The surface covered by this nanobody is mostly helical and belongs to a STAS domain-containing protein from Marinicauda. Binding is predicted throughout: the structures and outcomes all come from computation, not measurement.

Target sequence: MGNKDFSYSGRVLPPGDILYLGLKGRMSPATTRRSVPRVREALVSRGLRALVLDYSRVNFLHNEVQFDHVTGRLAHLLPRNLVTAVVYSSASKPHAIMLTRALQASGLLVGAFANRRDAITWTRRVLTLRDTTDIALARSA

Starting nanobody: EVQLVESGGGLVQAGGSLRLSCVASGIDVEDYLLAWYRQPPGNERDWVATIDGDLLFYADSVKGRFTVSRDNAKNTLYLQMNSLEPEDTATYYCWDFESNIWGQGTLVTVSS

Backbone model:
């Protein structure tokens, strides 16, 4: 019952540079310890530029001390130029905000959103802005 | 079941050194995220250091003075504390991330 109530789905969103992770159920410390390196590997091996972490259907089993270590691991392991969006519900909001603040403090570009649509829209706009800026700089040279 | 037993605390003069030990059972120190915390008298527990596989992390207040290491054969985590200051006086705890189990603590008193 407990540990078996957790599931996830991962997909690369069109046009192909955003990893979306939809997480659902009771998320344990053991699950997060093992999943963080796998997420990093997926991002790096595919050259992905953004991550959407959708916690809107997650019940975190972590206490504050445990979750503080999760945020530290992510801050250490995530690529420095990664754009990250964190999606929350009322139940997962405290953990999602804690994570968002920790990643922002480490220098990552991170936003927190109450729904998936706003998170994905924001992520795409940030990536488009970066591409437009790169084109403008190249033309000025 | 996870058990963590700290030892090596005691009274030491400022500038001195101590090595704390944390003997683990029910987990392998090689494979687990383990941390040292300390609780100064009358205060909350503060994070000191973490070992996570080959990754080592330290609180700013102890960087350069404290070193965490492990002995996989003895299933033991160590905290080497050098250049001790009175502010390092605290009960030191070993902690396992996955189980949220704490040791009983070992008292370190640093006299001026």
């Amino acid at each position: 019952m407990g540990n078996k109530d957790f599931s996830y789905s991962g997909r690369v969103l069109p046009p192909g540079d955003i990893l979306y992770l939809g997480l659902k159920g009771r998320m344990s410390p053991a699950t997060t310890r093992r999943s963080v390196p796998r997420v990093r590997e997926a991002l790096v091996s595919r050259g992905l530029r953004a991550l959407v972490l959708d916690y809107s259907r997650v019940n975190f089993l972590h206490n504050e001390v445990q979750f503080d270590h999760v945020t530290g691991r992510l801050a250490h392991l995530l690529p420095r130029n990664l754009v990250t969006a964190v999606v929350y519900s009322s139940a997962s909001k405290p953990h999602a905000i804690m994570l968002t603040r920790a990643l922002q403090a480490s220098g990552l570009l991170v936003g927190a959103f109450a729904n998936r649509r706003d998170a994905i829209t924001w992520t795409r706009r940030v990536l488009t802005l970066r591409d437009t800026t790169d084109i403008a700089l190249a033309r000025s040279a | 079941e996870v058990q963590l037993v700290e030892s090596g605390g005691g009274l030491v003069q400022a500038g001195g050194s101590l090595r704390l030990s944390c003997v683990a059972s029910g987990i392998d120190v090689e494979d687990y995220l383990l941390a040292w915390y300390r609780q100064p008298p009358g205060n909350e527990r503060d994070w000191v250091a973490t070992i996570d596989g080959d990754l080592l992390f330290y609180a700013d207040s102890v960087k350069g003075r404290f070193t965490v290491s492990r002995d996989n054969a003895k299933n033991t985590l160590y905290l080497q504390m050098n250049s001790l200051e009175p502010e390092d006086t605290a009960t030191y705890y070993c902690w396992d991330f996955e189980s949220n189990i704490w040791g009983q603590g070992t008292l370190v008193t640093v006299s001026s």

The patch includes the target's Pro29, Ala30 and Arg33, a helical stretch from Val65 to His76, and Asn63 in a loop. Residues are numbered sequentially along each chain, not by an antibody scheme. Every change is made in the nanobody and compared with the running best.

## Variant 1: L33Y

The binder's Leu33, in CDR1, packs against the target's Arg73. What does tyrosine do here?

Result: Predicted binding is improved, and L33Y is kept. Tyr33 still lies against Arg73 and adds packing and a hydrogen bond with the target's His69, while the binder's Tyr37 stops packing there. A flat ring with a polar tip probably suits both target side chains.

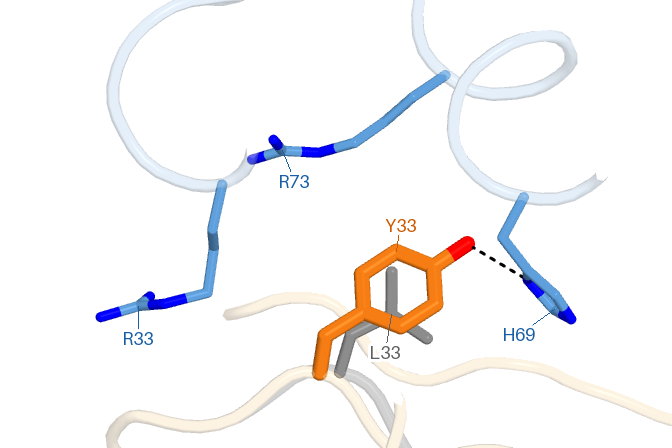
L33Y beside the target's Arg33, His69 and Arg73, with the old side chain gray, the new one orange and target residues blue. These views use one predicted model apiece and draw its polar contacts as dashes; the text counts only contacts that most of the models share.

## Variant 2: N100H

In CDR3, Asn100 hydrogen-bonds to the target's Asn63 and rests against Gln66. Can histidine take its place?

Result: Predicted binding is greatly reduced, and no reliable complex emerges. The ring may be too bulky to reproduce the small amide's hydrogen bond.

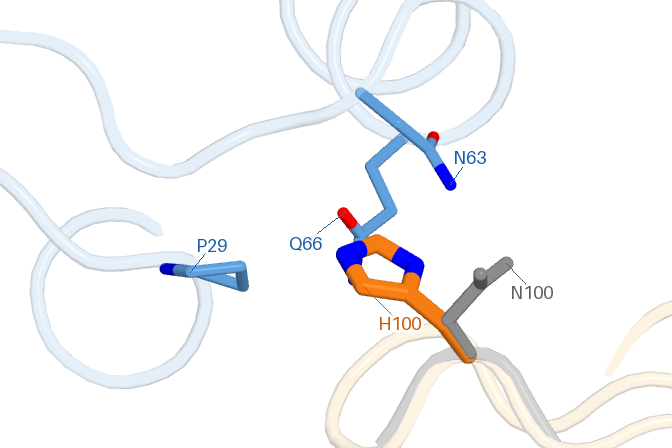
N100H overlaid on the earlier pose, with the target's Pro29, Asn63 and Gln66.

## Variant 3: Y33Q

The binder's Tyr33 touches the target's His69 and Arg73, hydrogen-bonding to the former. How does glutamine compare?

Result: Predicted binding is sharply reduced. Gln33 hydrogen-bonds to the target's His69, Arg73 and Arg33 backbone, and nearby binder residues gain packing. However, position 33 no longer packs on His69, and the binder's Tyr37 loses a hydrogen bond to it. Extra polar contacts apparently cannot replace the ring.

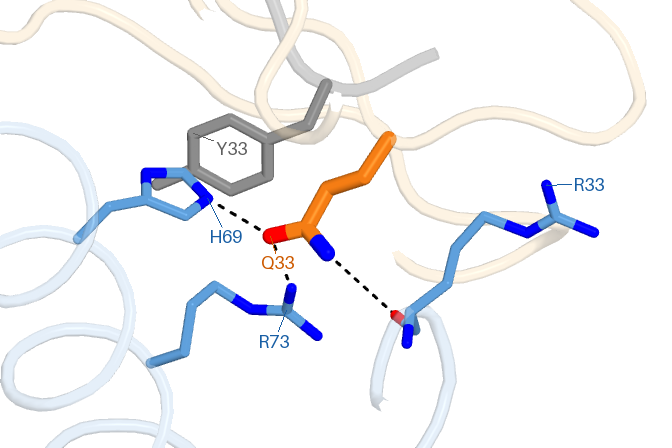
Y33Q with the target's Arg33, His69 and Arg73.

## Variant 4: Y32N

Tyr32, in CDR1, has no consistent contact with the target. What happens with asparagine?

Result: Y32N improves predicted binding and is carried forward. Asn32 only grazes the target's Arg33, but that arginine now packs against the binder's Tyr33 and forms a salt bridge with its Asp52. The benefit may be indirect, with the smaller residue letting the arginine settle against these neighbours.

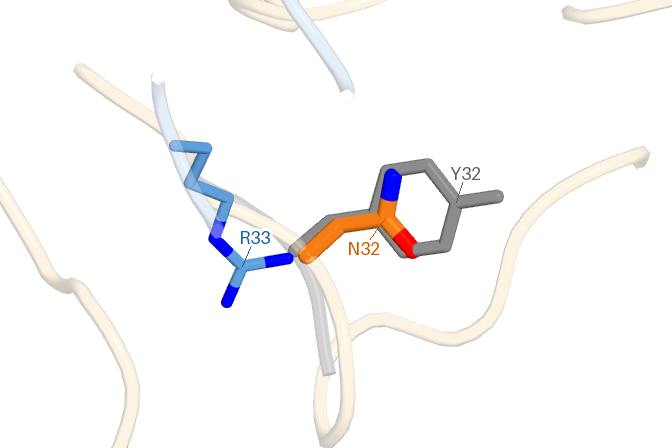
Y32N near the target's Arg33.

## Variant 5: W95F

Trp95, in CDR3, lies across the target's Val65, Gln66 and His69. How does a smaller aromatic fare?

Result: Predicted binding is strongly reduced, with no dependable placement of the nanobody. Phenylalanine probably cannot span the surface covered by tryptophan's double ring.

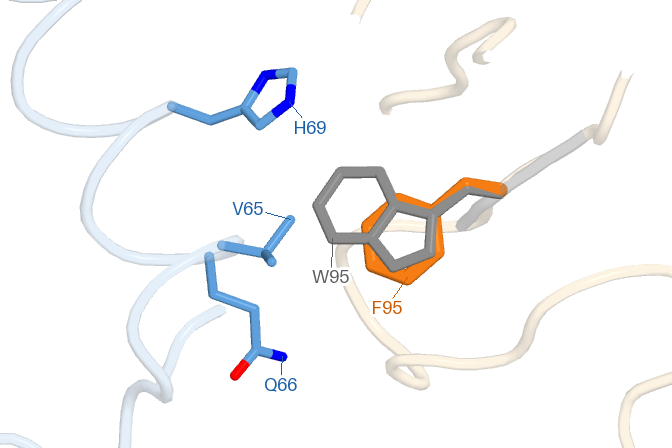
W95F overlaid on the earlier pose, with the target's Val65, Gln66 and His69.

## Variant 6: F97Y

Phe97, in CDR3, contacts the target's Pro29, Gln66, His69 and Val70, and its backbone hydrogen-bonds to Gln66. What does adding a hydroxyl do?

Result: Predicted binding is essentially unchanged, so Phe97 stays. Tyrosine keeps those contacts, packs against the target's Arg33, and hydrogen-bonds to its Thr32 and Pro29 backbone. The new bonds may merely repay the cost of taking the hydroxyl out of water.

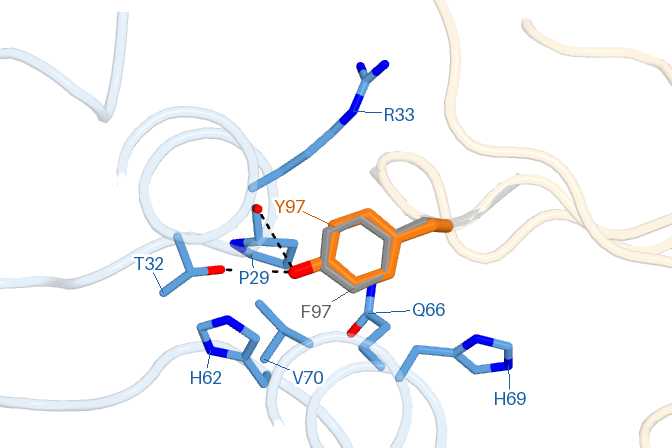
F97Y among the target's Pro29, Thr32, Arg33, Gln66, His69 and Val70.

## Variant 7: F97L

The same Phe97 sits among the target's Pro29, Gln66, His69 and Val70. What if it becomes leucine?

Result: Predicted binding is improved, and F97L joins the running best. Leu97 keeps the Gln66 and Val70 contacts, including the backbone hydrogen bond, and trades Pro29 and His69 for the target's Arg33. The binder's Tyr37 now packs against His69. A compact, branched side chain may fit this space more comfortably than either ring.

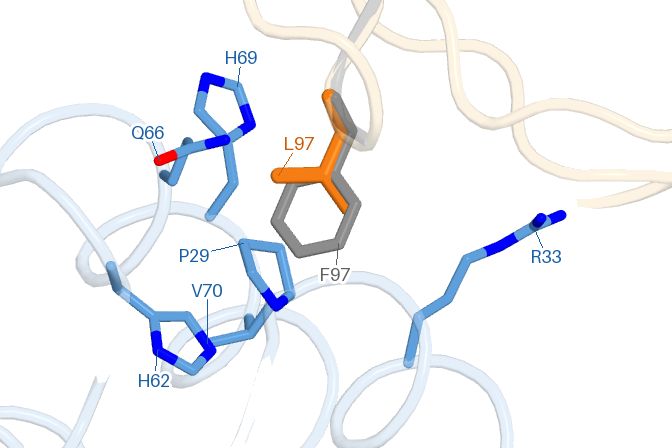
F97L among the target's Pro29, Arg33, Gln66, His69 and Val70.

## Variant 8: L56I

Leu56, in CDR2, makes no lasting contact with the target. Does switching to isoleucine matter?

Result: This variant leaves predicted binding about the same and is not kept. Ile56 also stays clear of the target, which likely explains the indifference.

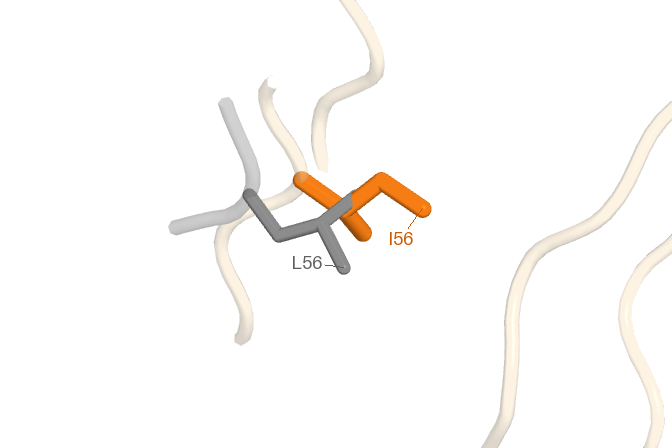
L56I, with no target residue near enough to draw.

## Variant 9: L55D

Leu55, in CDR2, just brushes the target's Arg73 and Leu77. What is the effect of aspartate?

Result: With L55D, predicted binding is improved, and the change is kept. Asp55 packs against Arg73 and forms a salt bridge with it, while the binder's Phe57 also gains contact with that arginine. A marginal hydrophobic contact becomes a charge pair, the likely source of the gain.

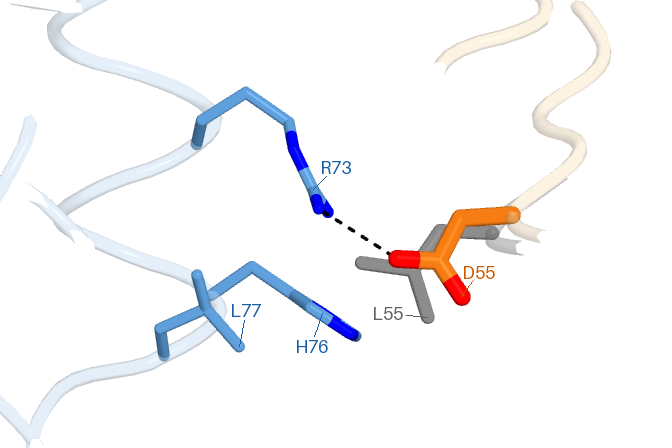
L55D beside the target's Arg73, His76 and Leu77.

## Variant 10: F57W

Phe57, in CDR2, rests on the target's Arg73 and His76. What comes of enlarging the ring?

Result: Predicted binding is little changed, and Phe57 remains. Tryptophan holds on to Arg73 but loses His76, while the binder's Glu98 gains packing against the target's Arg33. These shifts may roughly cancel.

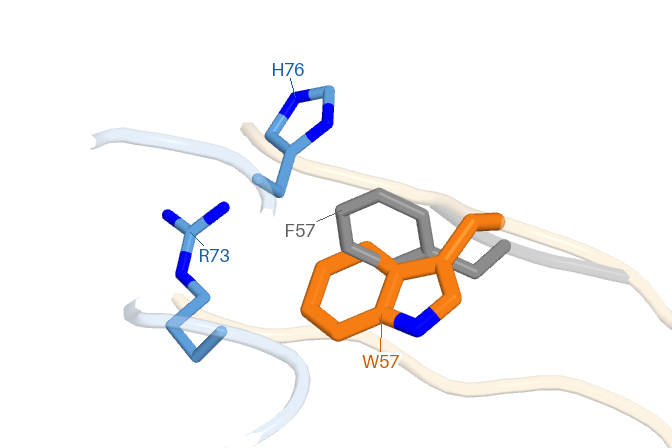
F57W with the target's Arg73 and His76.

## Variant 11: T50L

Thr50, in CDR2, is by now only lightly in contact with the target's His69. How does leucine do?

Result: Predicted binding is heavily reduced, and the complex cannot be modelled with confidence. So faint a contact does not explain the loss, though leucine may crowd His69 and the binder rings around it.

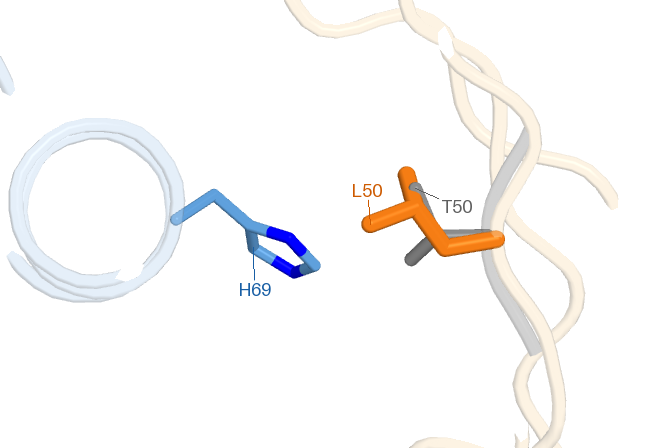
T50L overlaid on the earlier pose, with the target's His69.

## Variant 12: Y33D

The binder's Tyr33 now packs against the target's Arg33, His69 and Arg73, and hydrogen-bonds to His69. What does a negative charge do here?

Result: Predicted binding is greatly reduced. Asp33 keeps the Arg33 and His69 contacts and forms a salt bridge with Arg73. Some packing appears elsewhere, but the binder's Asp55 loses Arg73 and its Tyr37 loses the hydrogen bond to His69. The new acid seems to displace an existing charge pair while giving up the ring's broad surface.

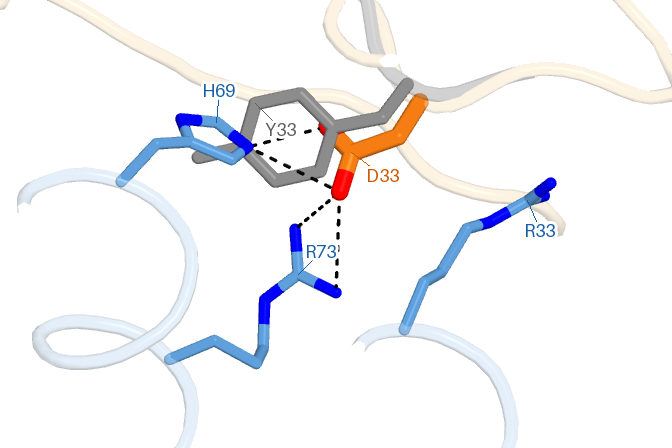
Y33D with the target's Arg33, His69 and Arg73.

## Variant 13: E98G

Glu98, in CDR3, touches the target's Ala30 and forms a salt bridge with its Arg33. What follows from removing the side chain?

Result: The nanobody has no trustworthy bound position, and predicted binding is severely reduced. Glycine cannot supply the charge or the packing, and may also loosen the loop.

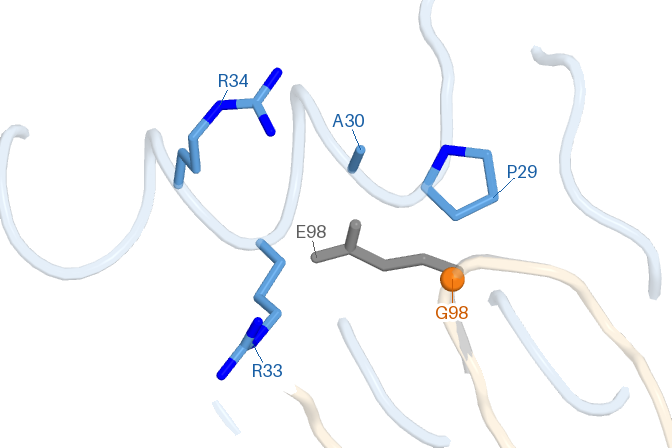
E98G overlaid on the earlier pose, with the target's Pro29, Ala30, Arg33 and Arg34.

## Variant 14: D31I

Asp31, in CDR1, hydrogen-bonds through its backbone to the target's Arg33. What happens with isoleucine?

Result: Predicted binding is practically unchanged, and Asp31 stays. Ile31 makes the same backbone bond, which probably explains why the side chain matters so little.

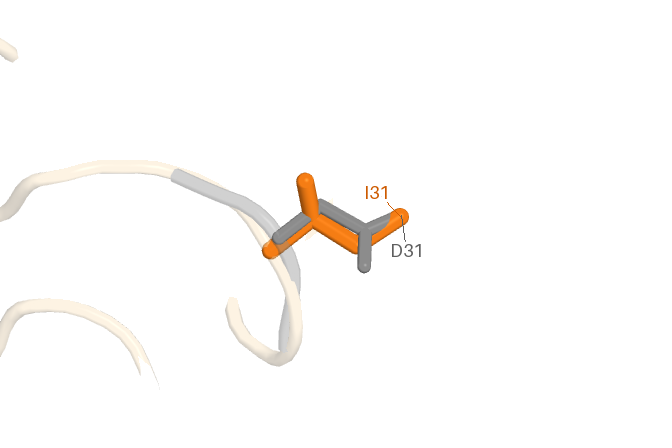
D31I, shown without target residues because none is close enough to draw.

## Variant 15: Y33R

The binder's Tyr33 lies against the target's Arg33, His69 and Arg73. How does arginine compare?

Result: Predicted binding is sharply reduced, with no credible model of the complex. The change removes the ring and puts a positive charge between two target arginines, which likely repel it.

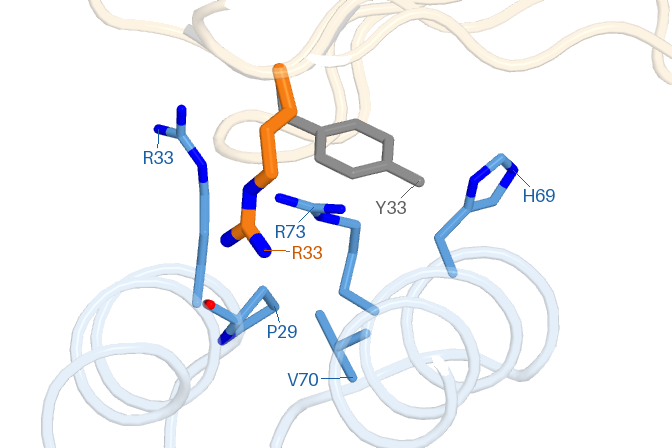
Y33R overlaid on the earlier pose, with the target's Arg33, His69 and Arg73.

## What this target wants

The best design overall carries Y32N/L33Y/L55D/F97L. Its predicted binding is greatly improved over the start, and its interface is modelled with confidence.

Final nanobody: EVQLVESGGGLVQAGGSLRLSCVASGIDVEDNYLAWYRQPPGNERDWVATIDGDDLFYADSVKGRFTVSRDNAKNTLYLQMNSLEPEDTATYYCWDLESNIWGQGTLVTVSS

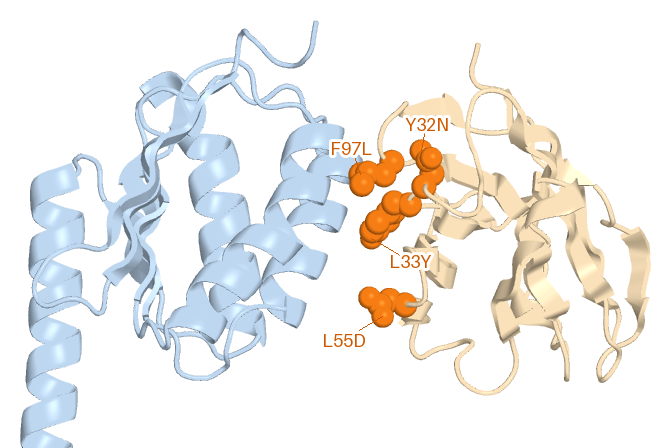
The final complex, with the target pale blue, the binder pale orange and side chains that differ from the start as orange spheres.

The predictions favor acidic binder residues around the target's two arginines: Asp55 for Arg73, Glu98 for Arg33, and Asp52 for both. Between the arginines they favor the binder's Tyr33, whose ring touches both and which, like framework Tyr37, hydrogen-bonds to the target's His69.

Along the target's helix, the preferred binder residues are a broad Trp95 over Val65, Gln66 and His69, and a compact Leu97 against Gln66 and Val70. Small polar side chains suit binder positions 32, 50 and 100, the last reaching the target's Asn63. Either aromatic tried serves at 57, and positions 31 and 56 tolerate isoleucine.

The predictions argue against glutamine or a charge at binder position 33, a smaller ring at 95, glycine at 98, and added bulk at 50 or 100. Extra hydrogen bonds or salt bridges are no sure gain, particularly when they displace contacts already in place.